The target was a bacterial DUF3343 domain-containing protein, or possibly one domain of it, and the binder was a nanobody.

Target sequence: MPAATDRPAPTGSLLLLFETTHAAMEAEEQIINSGFWCDVVPRPPEVAAALCGLAIEINTADREDVSGILAKAGIEFEPYPRKGEGDA

Starting nanobody: DVQLVESGGGVVQPGGSLRLSCVASGYTSGITSMGWYRQAPGKEREKVAHILNTGPTTYADSAKGRFTISRDESKNTVYLQMNSLRPEDTAAYYCRAFTALLRIEYWGQGTLVTVSS

This is the structural model for those sequences.
């Protein structure tokens, strides 16, 4: 009976945008296998429809590690800042 | 359903050392990584050190050469040895655990480290 508690999450979150669904799925796998949290979410509606309809949410504090992971895997992405949980 | 409890924070002078501990309980067999993060007042939380259940570690540039993450053989406790402390290391330090199968991360309540003369 796992209840996901919570509550951090004093760090804000960052979205990663991808050109293809394949790139997004590969990125998710790399991030999780490297020991970092992420979540697959819909692309923000204000972002160009030419990009994949999925984005990946990560903790902003993990930005450098995740960027390095994806760079080593040859996966291109565009970071997209979004208001953090501490903003309101 | 993982609980994390940090300890070992306190007040030290510049150049001093502290050892932080984080004890995990609950669904600890599912933990695939643990790490230490910190947040100073008015700043974003940042990663300090990260360790995979398979052994590899990584560090933020600000921590390299001064801080060491390790864990005991049970893998339920992770440590952060902090040496050569500086005033800019003053922050609340948080333990994090990640369960890859569940895709859930867990955070402790934090332990305060103050480096001041």
């Amino acid at each position: 009976m796992p209840a996901a508690t919570d509550r951090p999450a004093p760090t804000g979150s960052l979205l990663l945008l991808f050109e293809t669904t394949h790139a997004a799925m590969e990125a998710e796998e790399q991030i999780i296998n490297s020991g970092f949290w992420c979540d697959v979410v819909p692309r923000p509606p204000e972002v160009a429809a030419a990009l994949c309809g999925l984005a990946i949410e990560i903790n902003t504090a993990d930005r450098e590690d995740v960027s390095g992971i994806l760079a080593k895997a040859g996966i291109e992405f565009e970071p997209y800042p979004r208001k953090g949980e501490g903003d309101a | 359903d993982v609980q994390l409890v940090e300890s070992g924070g306190g007040v030290v002078q510049p150049g001093g050392s502290l050892r932080l501990s984080c004890v995990a309980s609950g669904y600890t067999s599912g933990i695939t990584s643990m790490g230490w993060y910190r947040q100073a007042p008015g700043k974003e939380r940042e990663k300090v050190a990260h360790i995979l259940n398979t052994g590899p570690t990584t560090y933020a540039d600000s921590a390299k050469g001064r801080f060491t993450i390790s864990r005991d053989e049970s893998k339920n406790t992770v440590y952060l040895q902090m040496n050569s402390l500086r005033p800019e290391d003053t922050a609340a330090y948080y333990c994090r655990a990640f369960t890859a199968l569940l895709r859930i991360e867990y955070w402790g309540q934090g332990t305060l480290v103050t480096v001041s003369s």

The site centered on target loop G35–F36–W37, flanked by helical residues E28, I32, S34, A61, D62 and D65, strand residue N59 and loop residue P10. The nanobody met it with all three binding loops (CDRs) and part of its framework.

Structures and effects on binding were all computational judgments, with nothing measured. Each mutant was built on and compared with the incumbent, the best design so far. Residues belong to the nanobody unless marked as the target's, and numbering is sequential rather than by an antibody scheme.

## Mutant 1: I104L and E105W

With I104L and E105W in CDR3, predicted binding was much weaker. I104 had only grazed target W37, while E105 had rested against that ring and hydrogen-bonded to target N59. The mutant had no reliable pose. Tryptophan may have been too bulky for this polar contact, though the leucine could also have contributed.

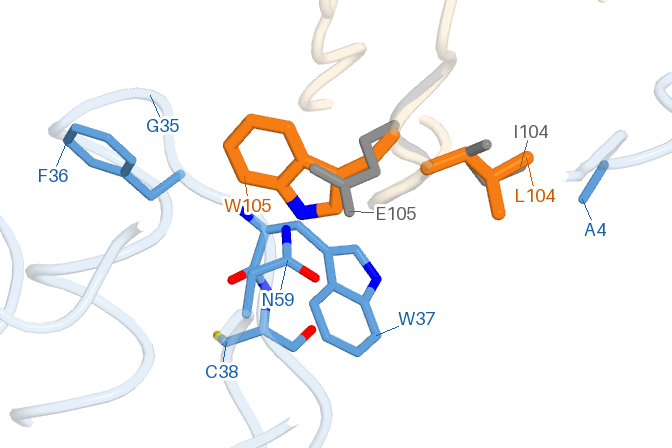
E105W and I104L overlaid on the earlier pose near target W37 and N59, with old side chains gray, new ones orange and target residues blue. Each close-up shows one of several predicted models, with close polar atoms joined by dashes; the text counts only contacts that most of the models share.

## Mutant 2: I104R and E105Q

The swaps I104R and E105Q were predicted to stabilize the complex. Q105 kept glutamate's contacts with target W37 and N59 without placing a negative charge beside target D62, which plausibly relieved repulsion. R104 still only brushed target W37, and L52 lost its packing against target S34. Both swaps were carried forward in the new incumbent.

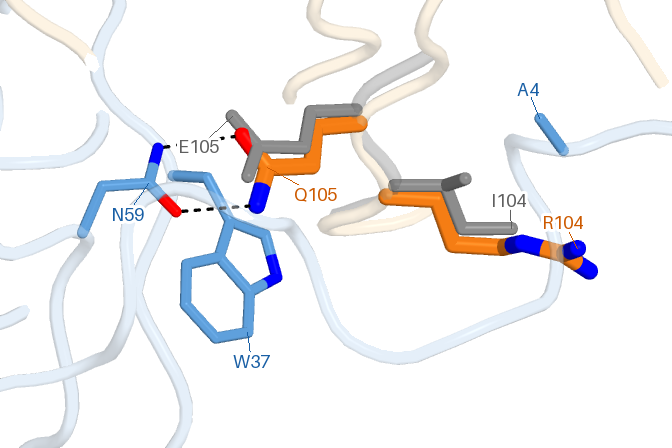
E105Q and I104R beside target A4, W37 and N59.

## Mutant 3: H50R and R104T

Combining H50R in CDR2 with R104T was computed to be highly unfavorable. H50 had hydrogen-bonded to the backbone of target G35 and lain against target G35 and F36. A long arginine may not have fitted so close to the loop, but no dependable pose emerged, and R104's light contact had been altered too.

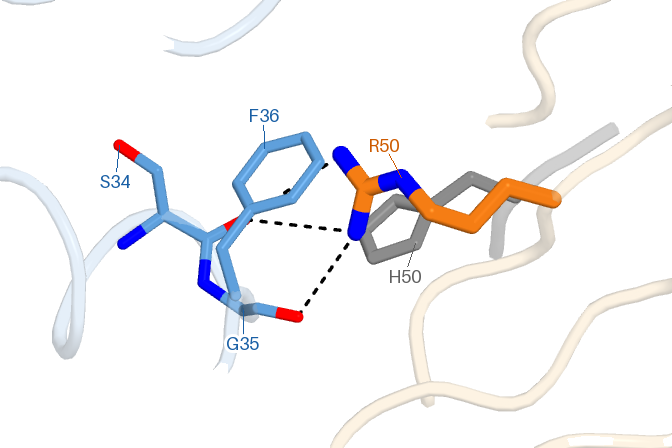
H50R near target S34, G35 and F36.

## Mutant 4: F98Y and R103F

The CDR3 swaps F98Y and R103F were predicted to destabilize the complex severely. F98 had nestled against target I32, G35, F36 and W37, while R103 had touched target I32 and formed a salt bridge with target E28. Tyrosine added a hydroxyl at a largely nonpolar patch, and phenylalanine could not pair with an acid. Either might explain why the model found no convincing pose.

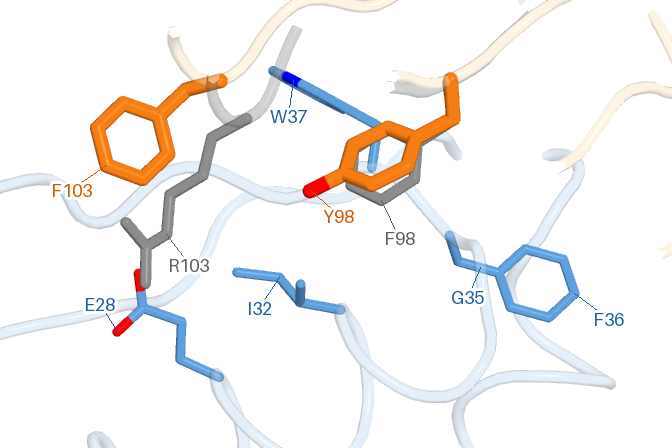
F98Y and R103F overlaid on the earlier pose, with target E28, I32 and W37.

## Mutant 5: S33P and F98Y

Predicted binding was far weaker with S33P in CDR1 alongside F98Y. S33 had hydrogen-bonded to the backbone of target G35, which proline, lacking a donor, could not do. The placement was again uncertain. Two such results cast suspicion on Y98, although neither isolated it.

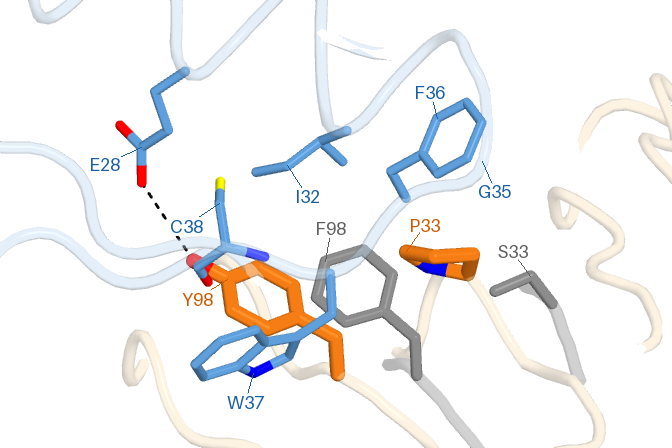
F98Y and S33P near target I32, G35, F36 and W37.

## Mutant 6: R103M and R104I

Swapping in R103M and R104I was computed to be strongly unfavorable. Methionine offered a flexible chain for target I32 but no charge for target E28, and isoleucine restored the starting residue near target W37. Removing two positive charges may have been costly against this acidic target, though there was no trustworthy pose to inspect.

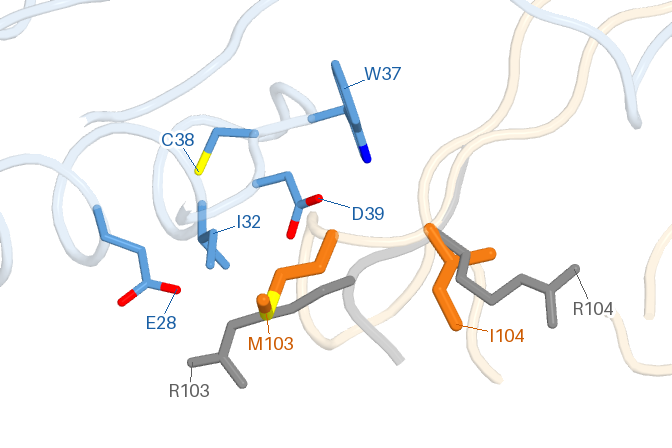
R103M and R104I overlaid on the earlier pose, with target E28, I32, W37 and D39.

## Mutant 7: R96S and R103E

R96S and R103E, both in CDR3, made predicted binding weaker. S96 lost arginine's hydrogen bond to the backbone of target G35. E103 stayed against target I32 and gained a backbone hydrogen bond to target W37, but traded the salt bridge for likely repulsion from target E28 and D39. This pair fared less badly than those with neutral residues at 103, so charge there could not explain everything.

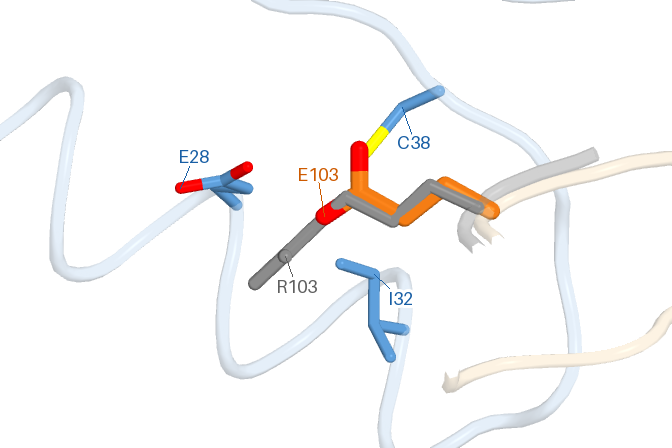
R103E near target E28, I32 and C38.

## Mutant 8: P56V and Q105E

P56V in CDR2 and the reversion Q105E were predicted to destabilize the complex. Neither residue at 56 made lasting contact, and E105 kept glutamine's contacts with target W37 and N59. The contacts therefore left the decline unexplained, although it agreed with mutant 2 in suggesting a preference for neutral Q105.

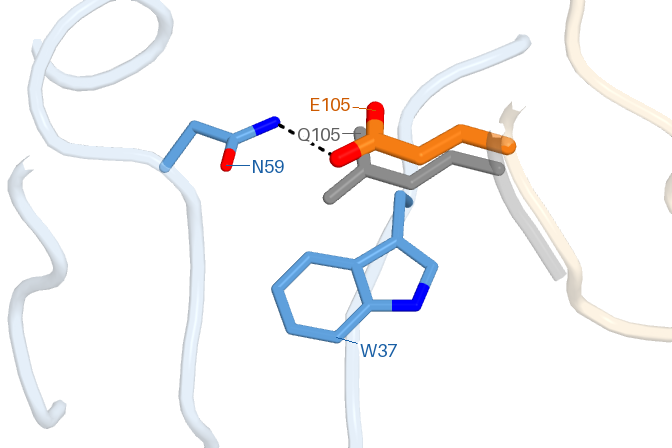
Q105E beside target W37 and N59.

## Mutant 9: T58V and Y106L

The pairing of T58V in CDR2 and Y106L in CDR3 was computed to be unfavorable. Position 58 went from skimming target D65 to skimming target S34 and F36, while L106 gained a faint contact with target T5. Elsewhere, K47's packing moved from target D65 to F36, H50's hydrogen bond moved from the backbone of target G35 to that of S34, and L52 settled against target S34. These peripheral swaps may have acted by unsettling central contacts.

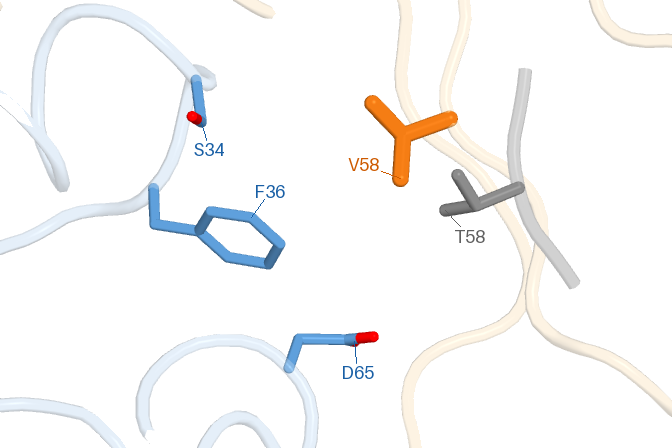
T58V with target S34, F36 and D65.

## Mutant 10: F98L and R103E

With F98L and R103E, predicted binding was weaker. Leucine still covered target G35, F36 and W37 but no longer reached target I32. E103 again exchanged the salt bridge to target E28 for a like-charge encounter, while bonding to target W37 through the backbone. H50's bond slipped from target G35 to S34. A new salt bridge from E44 to target R63 and K47 packing against target F36 apparently did not compensate.

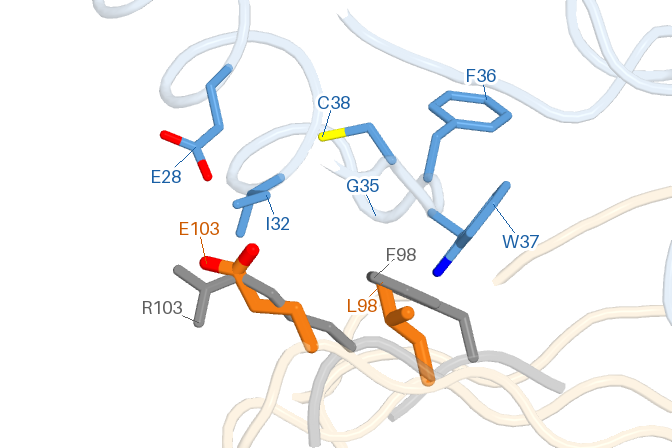
F98L and R103E with target E28, I32, G35 and W37.

## Mutant 11: S33D and F98D

Introducing S33D and F98D was predicted to destabilize the complex greatly, and no credible pose was found. Aspartate could replace neither serine's hydrogen-bond donation near target G35 nor phenylalanine's broad nonpolar surface. Burying two negative charges against this loop was probably costly.

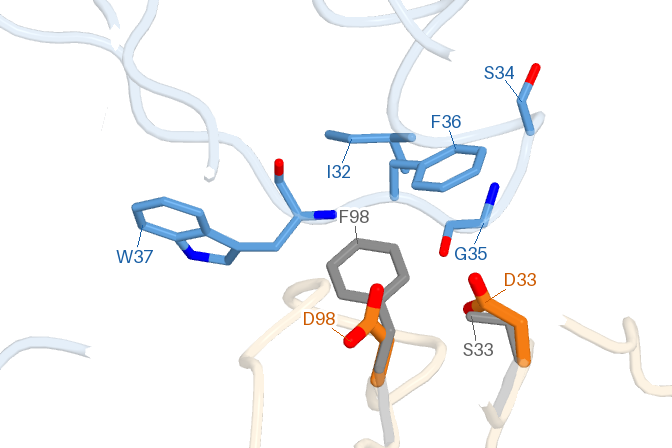
F98D and S33D overlaid on the earlier pose, near target I32, G35, F36 and W37.

## Mutant 12: R96H and R103K

Predicted binding was stronger with R96H and R103K. Lysine preserved the salt bridge to target E28 and the packing against target I32. H96 gave up the hydrogen bond to target G35 and only grazed target N59, so that bond appeared dispensable. The contacts did not account for the gain, but both swaps joined the incumbent.

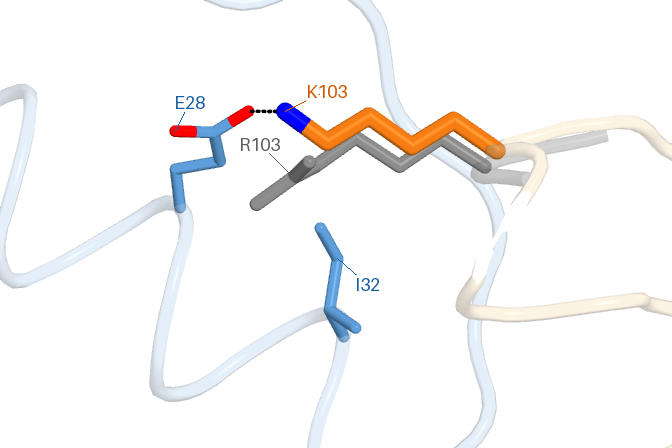
R103K beside target E28 and I32.

## Mutant 13: T99I and L102E

The CDR3 swaps T99I and L102E were computed to be favorable. Neither position held a persistent target contact before or after. Framework R45 gained a hydrogen bond to the backbone of target A9, while K103 stopped packing against target I32. The benefit may have been indirect, perhaps through the shape of CDR3. This mutant became the incumbent.

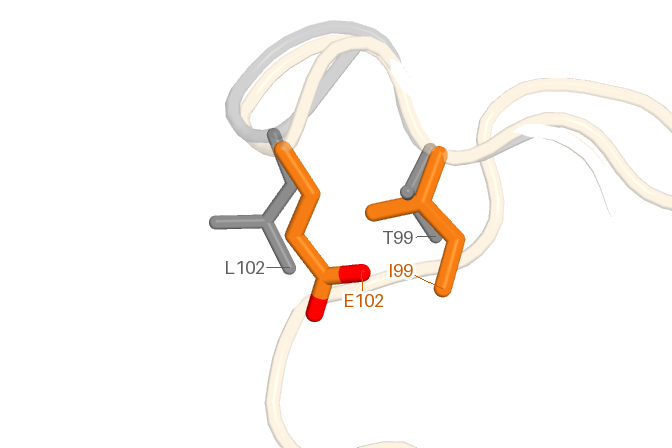
T99I and L102E, with no target residue close enough to be drawn.

## Mutant 14: S33V and R104K

S33V and R104K left predicted binding much weaker. Valine still touched target G35 but lacked the hydroxyl to bond to its backbone. K104 lightly touched target D6 as well as W37. The pose shifted, with L52 replacing F98 against target G35 and K47's packing moving from target D65 to F36. The lost hydrogen bond was a plausible cause, though every departure from R104 had also accompanied a large decline.

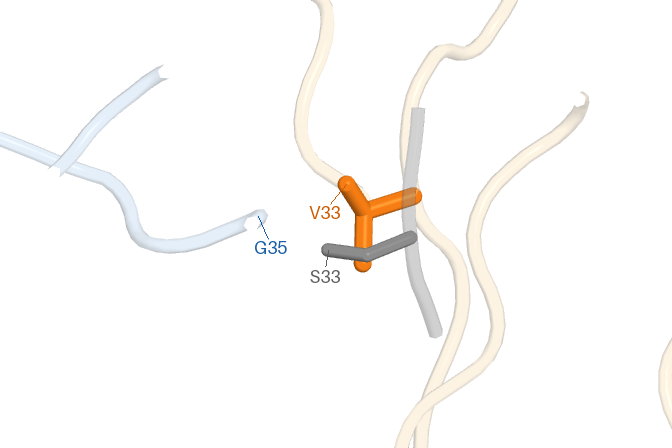
S33V beside target G35.

## Mutant 15: L52E and F98H

L52E in CDR2 together with F98H was computed to be very unfavorable, and the nanobody could not be placed with confidence. L52 had lightly touched target S34 and G35, where glutamate would find no positive partner. Histidine kept a ring at 98, but a smaller, more polar one that presumably suited target I32, F36 and W37 less well.

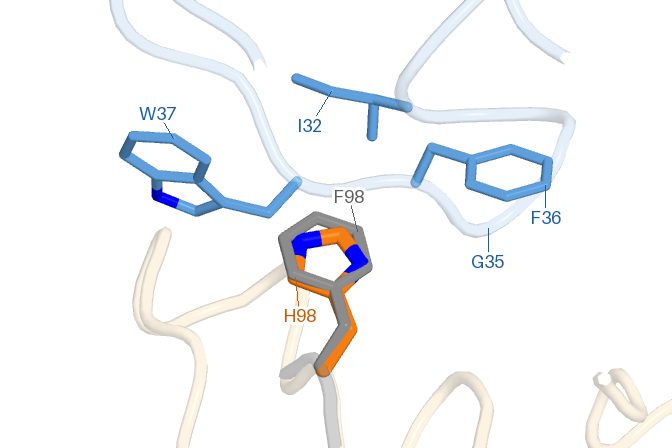
F98H overlaid on the earlier pose, with target I32, G35, F36 and W37.

## Mutant 16: F98L and Q105S

F98L and Q105S were predicted to destabilize the complex substantially. Leucine again fell short of target I32. Serine still touched target W37 but lost the hydrogen bond to target N59, probably because it was too short. The pose moved, and R45 lost its bond to target A9.

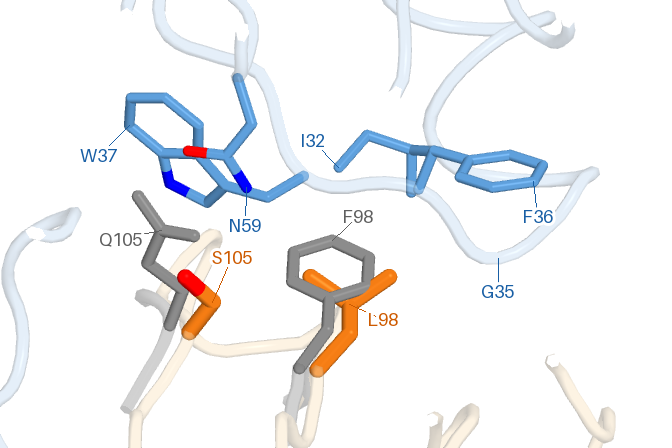
F98L and Q105S with target I32, W37 and N59.

## What the predictions favored

Mutant 13 was the overall best, with far stronger predicted binding than the starting design. It carried R96H, T99I, L102E, R103K, I104R and E105Q, and its modelled interface was confident.

Final nanobody: DVQLVESGGGVVQPGGSLRLSCVASGYTSGITSMGWYRQAPGKEREKVAHILNTGPTTYADSAKGRFTISRDESKNTVYLQMNSLRPEDTAAYYCHAFIALEKRQYWGQGTLVTVSS

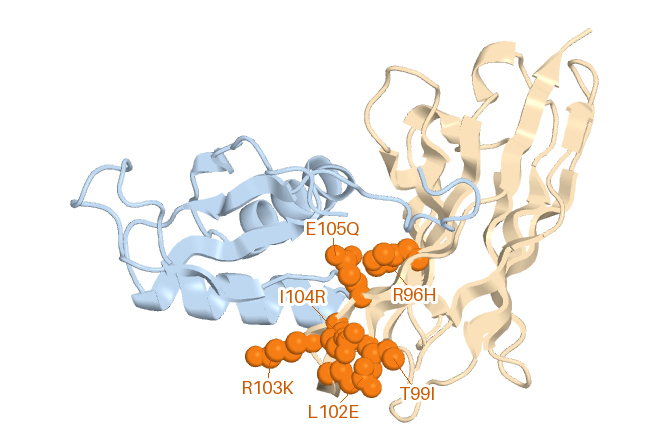
The final complex, with the target pale blue, the nanobody pale orange and side chains that differ from the start as orange spheres.

Because swaps came in pairs, preferences at single positions remained inferences. The predictions favored a large nonpolar ring, F98, across target I32, G35, F36 and W37, with compact hydrogen-bonding side chains, S33 and H50, at the backbone of target G35. They also favored a positive residue at 103 facing target E28, arginine at 104 despite its slight contact, and neutral Q105 reaching target N59.

The framework completed the interface, although its roles were never tested by swaps. Y37 hydrogen-bonded to target D62, K47 formed a salt bridge with target D65, and R45 and W107 held the target's A9–T11 loop.

The changes to avoid, on these predictions, were smaller or more polar residues at 98, loss of the hydroxyl at 33, a long side chain at 50, loss of positive charge at 103, and a bulky, short or acidic residue at 105.